A phenylalanine sits on a helix of this target, a STAS domain-containing protein from Pseudomonadota, with its ring available to a binding partner. Nearby lie small alanines, a few leucines, a tyrosine and several charged side chains. The binder is a 125-residue nanobody, and we follow it one mutant at a time. All structures and effects on binding here come from computer prediction, and none has been measured.

The target sequence, which may be one domain of the protein: MSQDAPRSWRPTTQLTFETAGEMRDAARRAVAEGARRIDLSEVPQADSAGLALLLDVCREAKRQKQSIDIVGLPDGLTSLADLYGVSDLLPLADSASA

The starting nanobody: QVQLVESGGGSVQAGGSLRLSCAASGNNARILQMGWFRQGPGKEREGVASISISSGSTYYTDSVKGRFTISQDNAKNTIYLQMNSLKPEDTAMYFCAGLFLVPYPDGSKSLRFYWGRGTQVTVSS

Computed backbone of the complex, before any changes:
Amino acid sequence: MSQDAPRSWRPTTQLTFETAGEMRDAARRAVAEGARRIDLSEVPQADSAGLALLLDVCREAKRQKQSIDIVGLPDGLTSLADLYGVSDLLPLADSASA
Amino acid sequence: QVQLVESGGGSVQAGGSLRLSCAASGNNARILQMGWFRQGPGKEREGVASISISSGSTYYTDSVKGRFTISQDNAKNTIYLQMNSLKPEDTAMYFCAGLFLVPYPDGSKSLRFYWGRGTQVTVSS
């Protein structure tokens, strides 16, 4: 890892209830190491627990006055965020990139 | 404030059974999903079983299918893990976890994931 490059957390496993323990540890490490981007483009599955974990990561970053963005949000998480009314809490990357 | 309290851990010989309980408490939070995780010595924490509170749908990791059963008692806000045919490799700290929809005074809601403190299960050969 270079201090000269943007730091990303780029999980490759599912972001779900059953992986939440592993993903919690990974997210904590990434935030502690200064991650500023969450890249979900390689996440094969995500559910409501995954959404809750993302929201927790974003809350912690905001508490530390850090800027974080999210890229590659799975369509399923977009739907869940709308369902629970939390879409505006996700710092999504510029939609013009679509 | 949401709290998750596990109980039912202990020591048992291989082939034996244990039943874990996890009671959820907290003002006005709605339980969406609850489950069990475990972490053995020198191993990663892994999901064991979960249950969607509204639908009753269950998930089990492959290594426990047919031996463990998750169930719920919604009147007590409690889930159980019946663990049968226990093996030494089931030895671990078992953690309850839950996904909650938590209301705030301003009328908004948030999705929160909470963890219990864990209960030890030890299976001797």
């Amino acid at each position: 890892m270079s201090q000269d490059a943007p730091r990303s957390w780029r999980p490759t496993t599912q972001l779900t209830f059953e992986t939440a323990g592993e993903m919690r540890d990974a997210a904590r490490r990434a935030v502690a190491e200064g991650a500023r981007r969450i890249d979900l483009s390689e996440v094969p599955q995500a559910d409501s627990a995954g959404l809750a974990l993302l929201l927790d990561v974003c809350r912690e970053a905001k508490r530390q006055k850090q800027s974080i963005d999210i890229v590659g949000l799975p369509d399923g998480l977009t739907s869940l965020a709308d369902l629970y009314g939390v879409s505006d809490l996700l710092p999504l990357a510029d939609s013009a990139s679509a | 404030q949401v709290q998750l309290v596990e109980s039912g851990g202990g020591s048992v010989q291989a082939g034996g059974s244990l039943r874990l309980s996890c009671a959820a408490s907290g003002n006005n939070a709605r339980i969406l999903q609850m489950g069990w995780f475990r972490q053995g010595p020198g191993k990663e924490r892994e999901g064991v079983a979960s249950i969607s509170i509204s639908s009753g749908s269950t998930y089990y990791t492959d290594s426990v299918k047919g031996r463990f059963t998750i169930s719920q008692d919604n009147a007590k806000n409690t889930i159980y893990l019946q663990m049968n045919s226990l093996k030494p490799e089931d030895t671990a700290m078992y953690f309850c976890a839950g996904l909650f929809l938590v209301p705030y005074p301003d009328g908004s809601k948030s999705l929160r994931f909470y963890w219990g403190r864990g209960t030890q299960v030890t299976v001797s050969s």

Residues are numbered sequentially along each chain, without an antibody numbering scheme. At the start, the nanobody's framework and its three binding loops (CDR1, CDR2 and CDR3) all meet the target. Every replacement is made in the binder, on the best design so far, and is judged against that design.

Is this binder improved by changing Gln33 to Tyr? It appears not; predicted binding worsens. This CDR1 position rests against the target's Phe17 with either side chain, and the binder's framework residue Phe37 loses contact with the target's Glu18. Pairing two aromatic rings sounds attractive, but the bulkier tyrosine may disturb the surrounding fit. Gln33 stays.

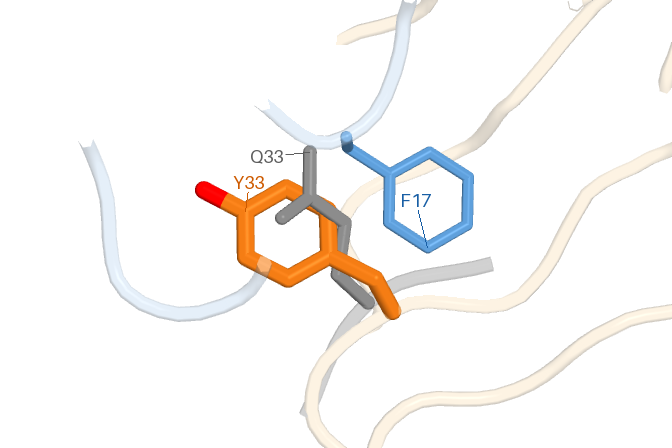
Gln33 to Tyr beside the target's Phe17, with the old side chain in gray, the new one in orange and target residues in blue. Here and below, any dashes link polar atoms that lie close in one sampled model; the text counts only contacts that most of the models share.

Do Gln33 to Glu and Tyr104 to Asp together raise affinity? No, predicted affinity is about the same. Glutamate is nearly the shape of glutamine and keeps the contact with the target's Phe17. Position 104, in CDR3, has no consistent contact with the target before or after. The pair is not kept.

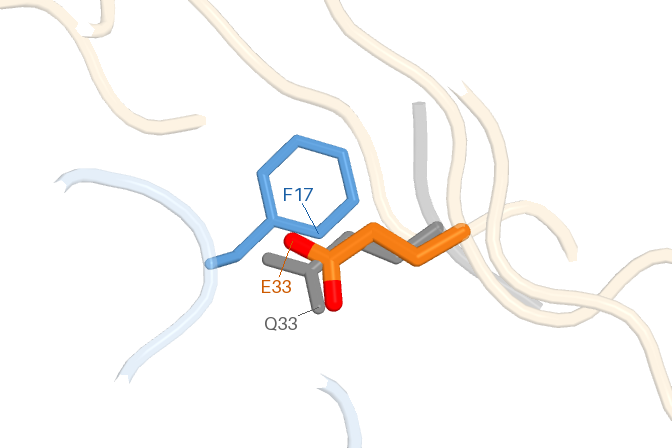
Gln33 to Glu, shown with the target's Phe17.

What consequence does Leu111 to Tyr have for binding? Predicted binding becomes much weaker. The original CDR3 leucine nestles against the target's Leu51, Ala52 and Tyr84, a largely nonpolar patch. With tyrosine, the binder can no longer be placed reliably, perhaps because a long, rigid ring with a polar tip does not fit there. Leu111 stays.

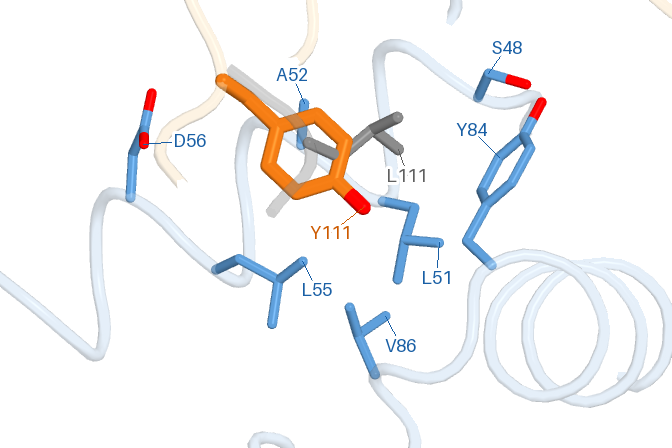
Leu111 to Tyr among the target's Ser48, Leu51, Ala52, Leu55, Asp56, Tyr84 and Val86.

Does combining Leu99 to Gly with Phe113 to Tyr weaken or strengthen the association? It is predicted to weaken it greatly. In the starting CDR3, Leu99 covers the target's Ser48 and Ala49, while Phe113 lies against its Phe17, Ala20 and Ala49. The mutant has no dependable binding position. Glycine removes a side chain and loosens the backbone, and tyrosine brings a hydroxyl to a nonpolar surface. Either could be responsible, and both are dropped.

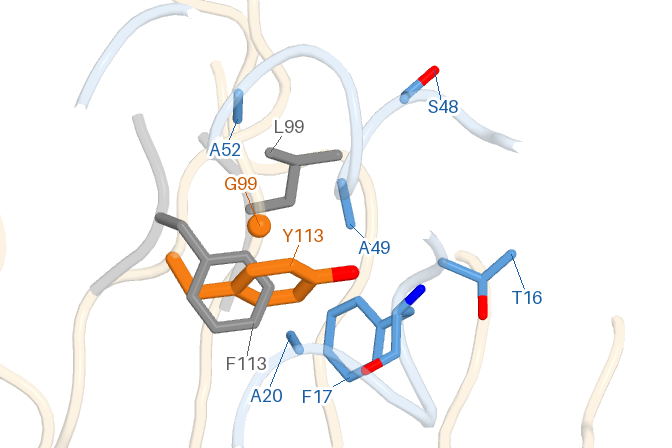
Leu99 to Gly and Phe113 to Tyr, laid onto the earlier design's pose near the target's Phe17, Ala20, Ser48 and Ala49.

Would Gln33 to Glu with Phe113 to Leu be a step backward? No, it is a predicted step forward. Both new side chains touch the target's Phe17. Yet Leu113 gives up the target's Ala20 and Ala49, Glu33 sits near its similarly charged Glu18 and Asp47, and the binder's Phe37 lets go of Glu18, so the contacts do not explain the gain. The earlier neutral pair containing Glu33 hints that leucine helps, but neither replacement is tested alone. Both enter the best design so far.

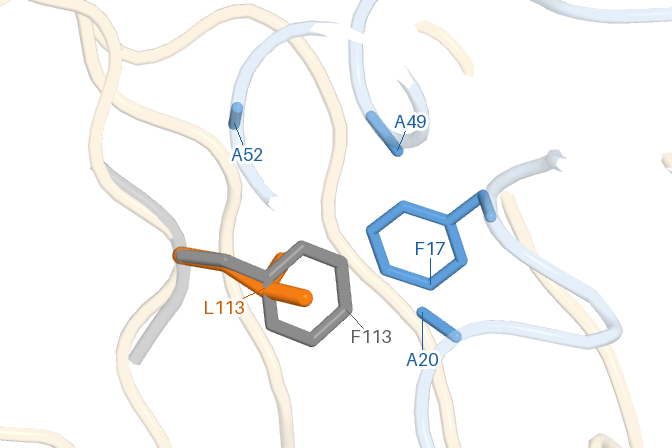
Phe113 to Leu beside the target's Phe17, Ala20, Ala49 and Ala52.

How would Leu111 to Ser change the interaction? It would be expected to weaken it severely. Serine still touches the target's Ala52 and hydrogen bonds to its Asp56, but loses its Leu51 and Tyr84. The binder shifts: its Glu33 and Ser54 form hydrogen bonds to the target's Ser48 and Tyr84, respectively, while its Leu99 leaves Ser48. These new polar contacts apparently cannot make up for the lost nonpolar packing, and the leucine is retained.

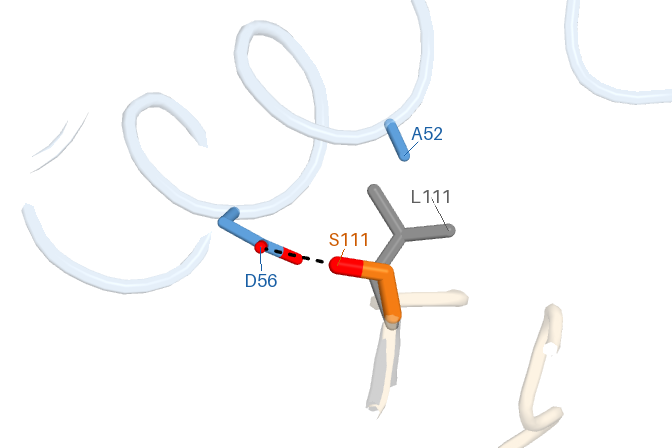
Leu111 to Ser near the target's Ala52 and Asp56, with the old binder laid onto the new pose.

Is the binder improved by Val102 to Thr? It appears so in the prediction. Neither side chain at this CDR3 position makes lasting contact with the target. Farther along the loop, however, Leu111 now reaches the target's Leu55, and Arg112 forms a salt bridge with its Asp56. Swapping a methyl for a hydroxyl may help the loop settle differently, which would be an indirect effect. Thr102 is carried forward.

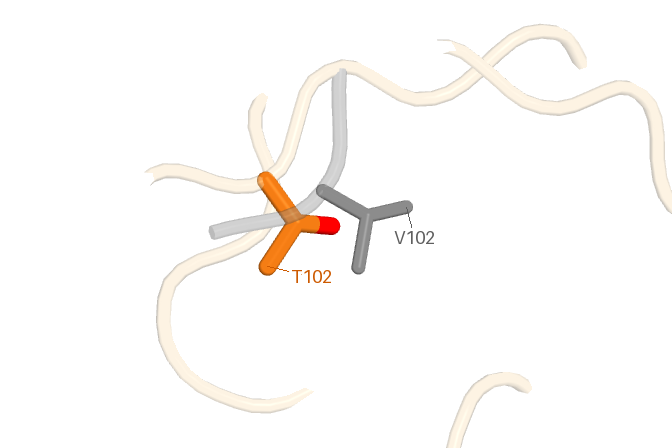
Val102 to Thr, with no target residue close enough to draw.

Is Arg112 to Tyr a gain-of-affinity replacement? No, it reduces predicted affinity. The CDR3 arginine pairs with the target's Asp56 while lying against its positively charged Arg59. Tyrosine keeps the Arg59 contact without the repulsion, and the binder's Ser110 and Leu111 backbone gain hydrogen bonds to that residue. But the salt bridge disappears, and the binder's Leu113 comes away from the target's Phe17. Those losses seem to count for more, and Arg112 remains.

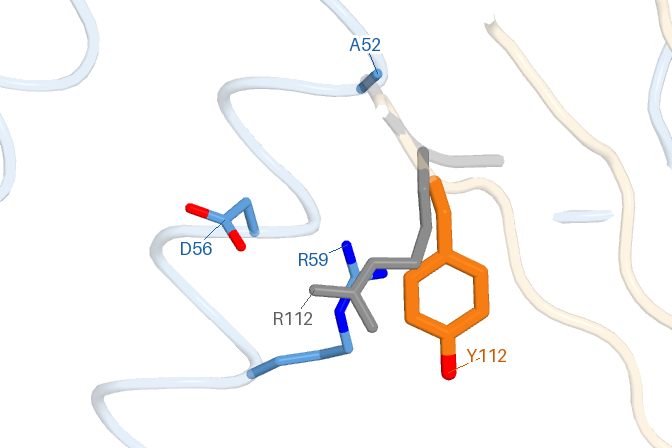
Arg112 to Tyr beside the target's Ala52, Asp56 and Arg59.

What does Lys109 to Asn do to binding? Predicted binding becomes stronger. The long CDR3 lysine only grazes the target's Tyr84, Val86 and Leu89, whereas asparagine hydrogen bonds to the backbone of that tyrosine. A short, neutral amide with a definite partner plausibly suits this spot better than a flexible, charged chain beside nonpolar residues. Asn109 joins the best design so far.

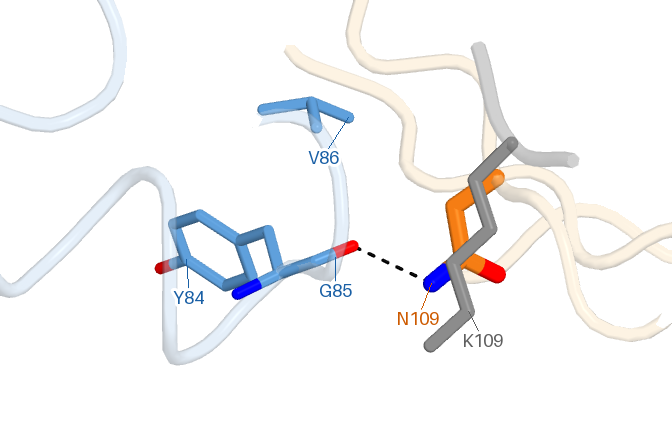
Lys109 to Asn next to the target's Tyr84, Gly85 and Val86.

Does pairing Ile31 to Ala with Leu101 to Ile weaken or strengthen the association? It is predicted to do neither. Position 31, in CDR1, has no regular target contact in either form, and isoleucine at 101 leans on the target's Tyr84 as leucine does. The binder's Gly47 loses a backbone hydrogen bond to the target's Glu18, and its Glu33 comes near that same acidic residue, with little net effect. Neither replacement is adopted.

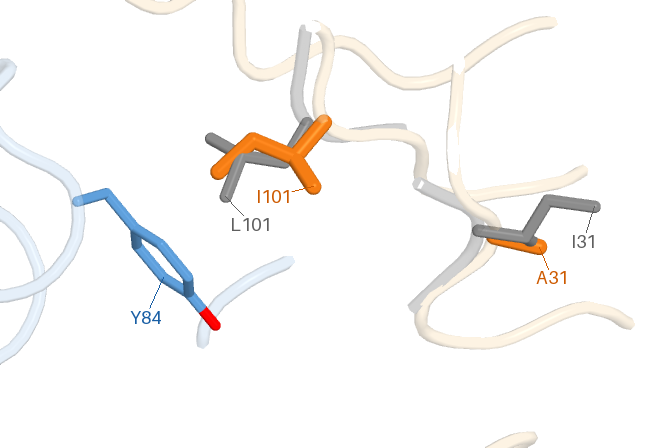
Ile31 to Ala and Leu101 to Ile, shown with the target's Tyr84.

Would Leu111 to Ile be a step backward? Yes, predicted binding worsens. Leucine now touches the target's Leu51, Ala52, Leu55 and Tyr84, while isoleucine holds on to Ala52 and Tyr84 but misses both leucines. The two side chains have the same atoms, but isoleucine branches closer to the backbone, so shape seems to matter here as well as greasiness. Leu111 stays.

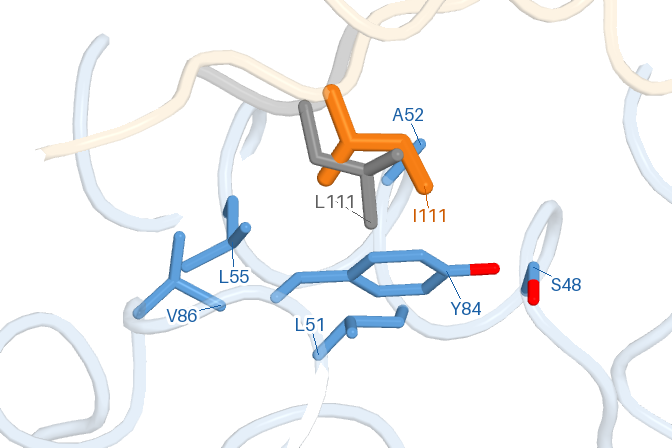
Leu111 to Ile among the target's Ser48, Leu51, Ala52, Leu55, Tyr84 and Val86.

How would Glu33 to Thr with Gly35 to Asp change the interaction? It would be expected to weaken it greatly. Before the change, Glu33 rests on the target's Phe17 and Gly35 just brushes it; afterward, no trustworthy arrangement of the complex emerges. Aspartate may force bulk and charge into a tight space, or the shorter threonine may support the ring poorly. The two effects cannot be separated, and both are discarded.

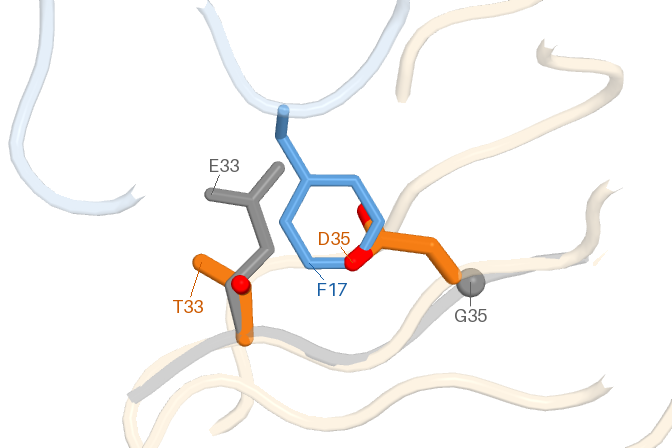
Glu33 to Thr and Gly35 to Asp, laid onto the earlier design's pose beside the target's Phe17.

Is the binder improved by Leu99 to Ile together with Leu101 to Met? It appears not; modelled binding worsens. Position 99 still meets the target's Ser48 and Ala49, and position 101 its Tyr84. Elsewhere, the binder's Tyr59 gains a hydrogen bond to the target's Glu18, but its Glu33 and Leu113 both lose the target's Phe17. Reshaping these CDR3 side chains may unsettle the fit around that ring. Both leucines are kept.

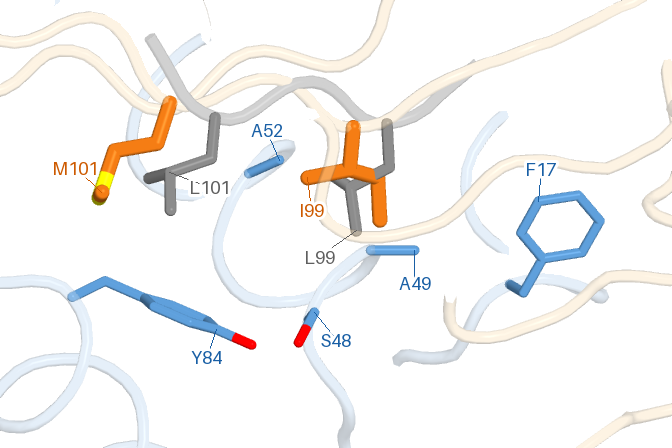
Leu99 to Ile and Leu101 to Met with the target's Phe17, Ser48, Ala49, Ala52 and Tyr84.

Does Leu113 to Pro raise affinity? No, it sharply reduces predicted affinity. Leucine contacts the target's Phe17, whereas proline merely skims its Ala52. The binder's Glu33 also leaves Phe17, and its Leu99 trades the target's Ala49 for Ala52. The binder's Tyr59 picks up Phe17 and a hydrogen bond to Glu18, without rescuing the result. Proline's short reach and constrained backbone probably both hurt, so Leu113 remains.

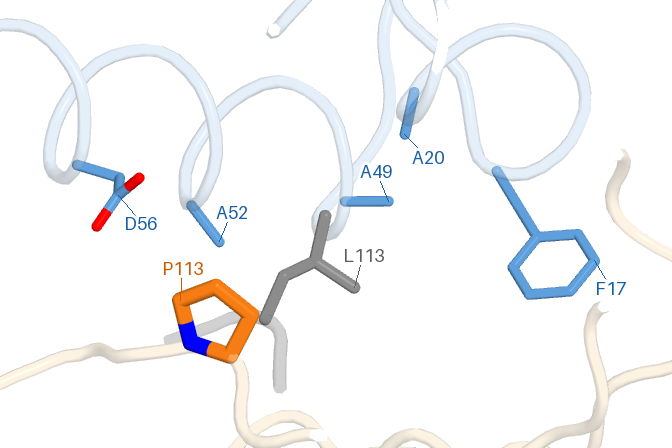
Leu113 to Pro near the target's Phe17, Ala20, Ala49, Ala52 and Asp56.

What consequence does Arg30 to Lys have for binding? Essentially none is predicted. This CDR1 position keeps its positive charge and makes no stable contact with the target either way, so there is little for the interface to notice. Arg30 stays.

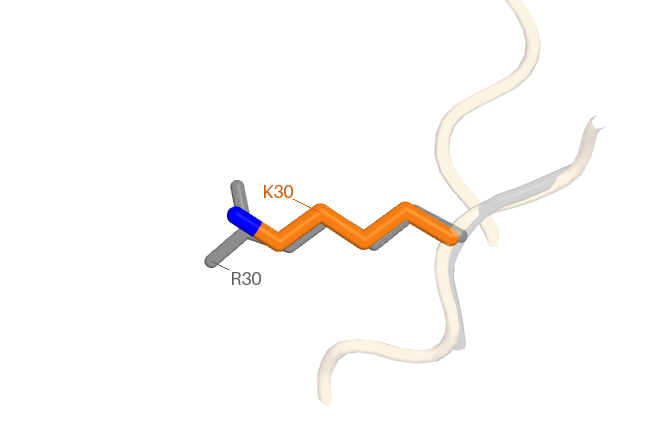
Arg30 to Lys, with no target residue near enough to show.

Does Glu33 to Leu with Asn109 to Tyr weaken or strengthen the association? It is predicted to weaken it severely. Glu33 had been touching the target's Phe17 near Asp47, and Asn109 bonding to the backbone of its Tyr84. The mutant cannot be positioned with any certainty. Losing the amide and adding a large ring could explain this, but leucine may also be at fault. Neither is kept.

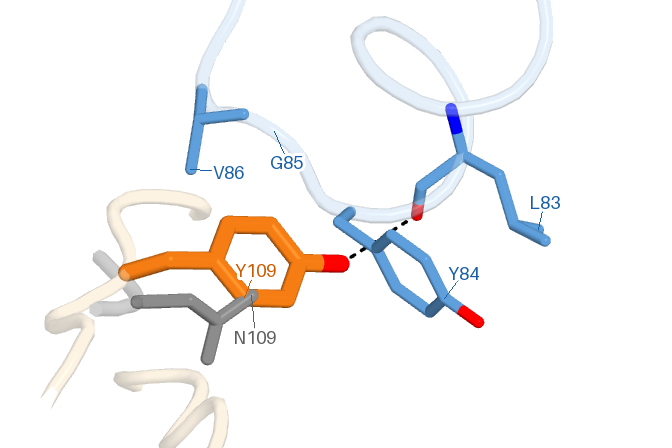
Asn109 to Tyr beside the target's Leu83, Tyr84, Gly85 and Val86.

The best design overall carries Gln33 to Glu, Val102 to Thr, Lys109 to Asn and Phe113 to Leu. Its predicted binding is far better than the starting nanobody's, and its interface is modelled with confidence.

The final sequence: QVQLVESGGGSVQAGGSLRLSCAASGNNARILEMGWFRQGPGKEREGVASISISSGSTYYTDSVKGRFTISQDNAKNTIYLQMNSLKPEDTAMYFCAGLFLTPYPDGSNSLRLYWGRGTQVTVSS

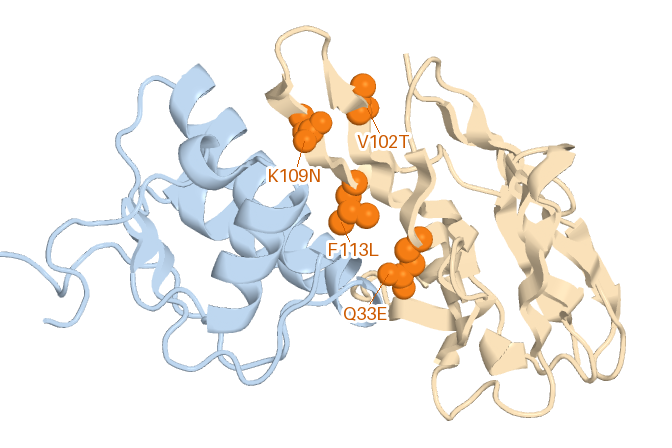
The whole final complex, with the target in pale blue, the binder in pale orange and side chains that differ from the start as orange spheres.

So what does this target want? The predictions favor close-fitting cover for two nonpolar regions. The target's Phe17 is surrounded by the binder's Glu33, Phe37, Ser50 and Leu113, with glutamate at 33 and leucine at 113 supported as a pair. The patch formed by the target's Leu51, Ala52, Leu55 and Tyr84 favors leucine at binder position 111 over the larger, smaller and differently branched alternatives tried. The binder's Leu99 covers the target's Ser48 and Ala49, and its Leu32 and Leu101 meet Tyr84, though isoleucine appears tolerable at 101.

Around these regions, the predictions favor well-placed polar groups: asparagine at 109 for the backbone of the target's Tyr84, arginine at 112 for its Asp56, and threonine at 102, which seems to act through the loop. They argue against tyrosine at 33, 111 or 112 and proline at 113. Replacing the binder's Gly35 or Leu99 also looks risky, although that evidence comes only from paired changes. Above all, they disfavor giving up nonpolar packing for extra hydrogen bonds.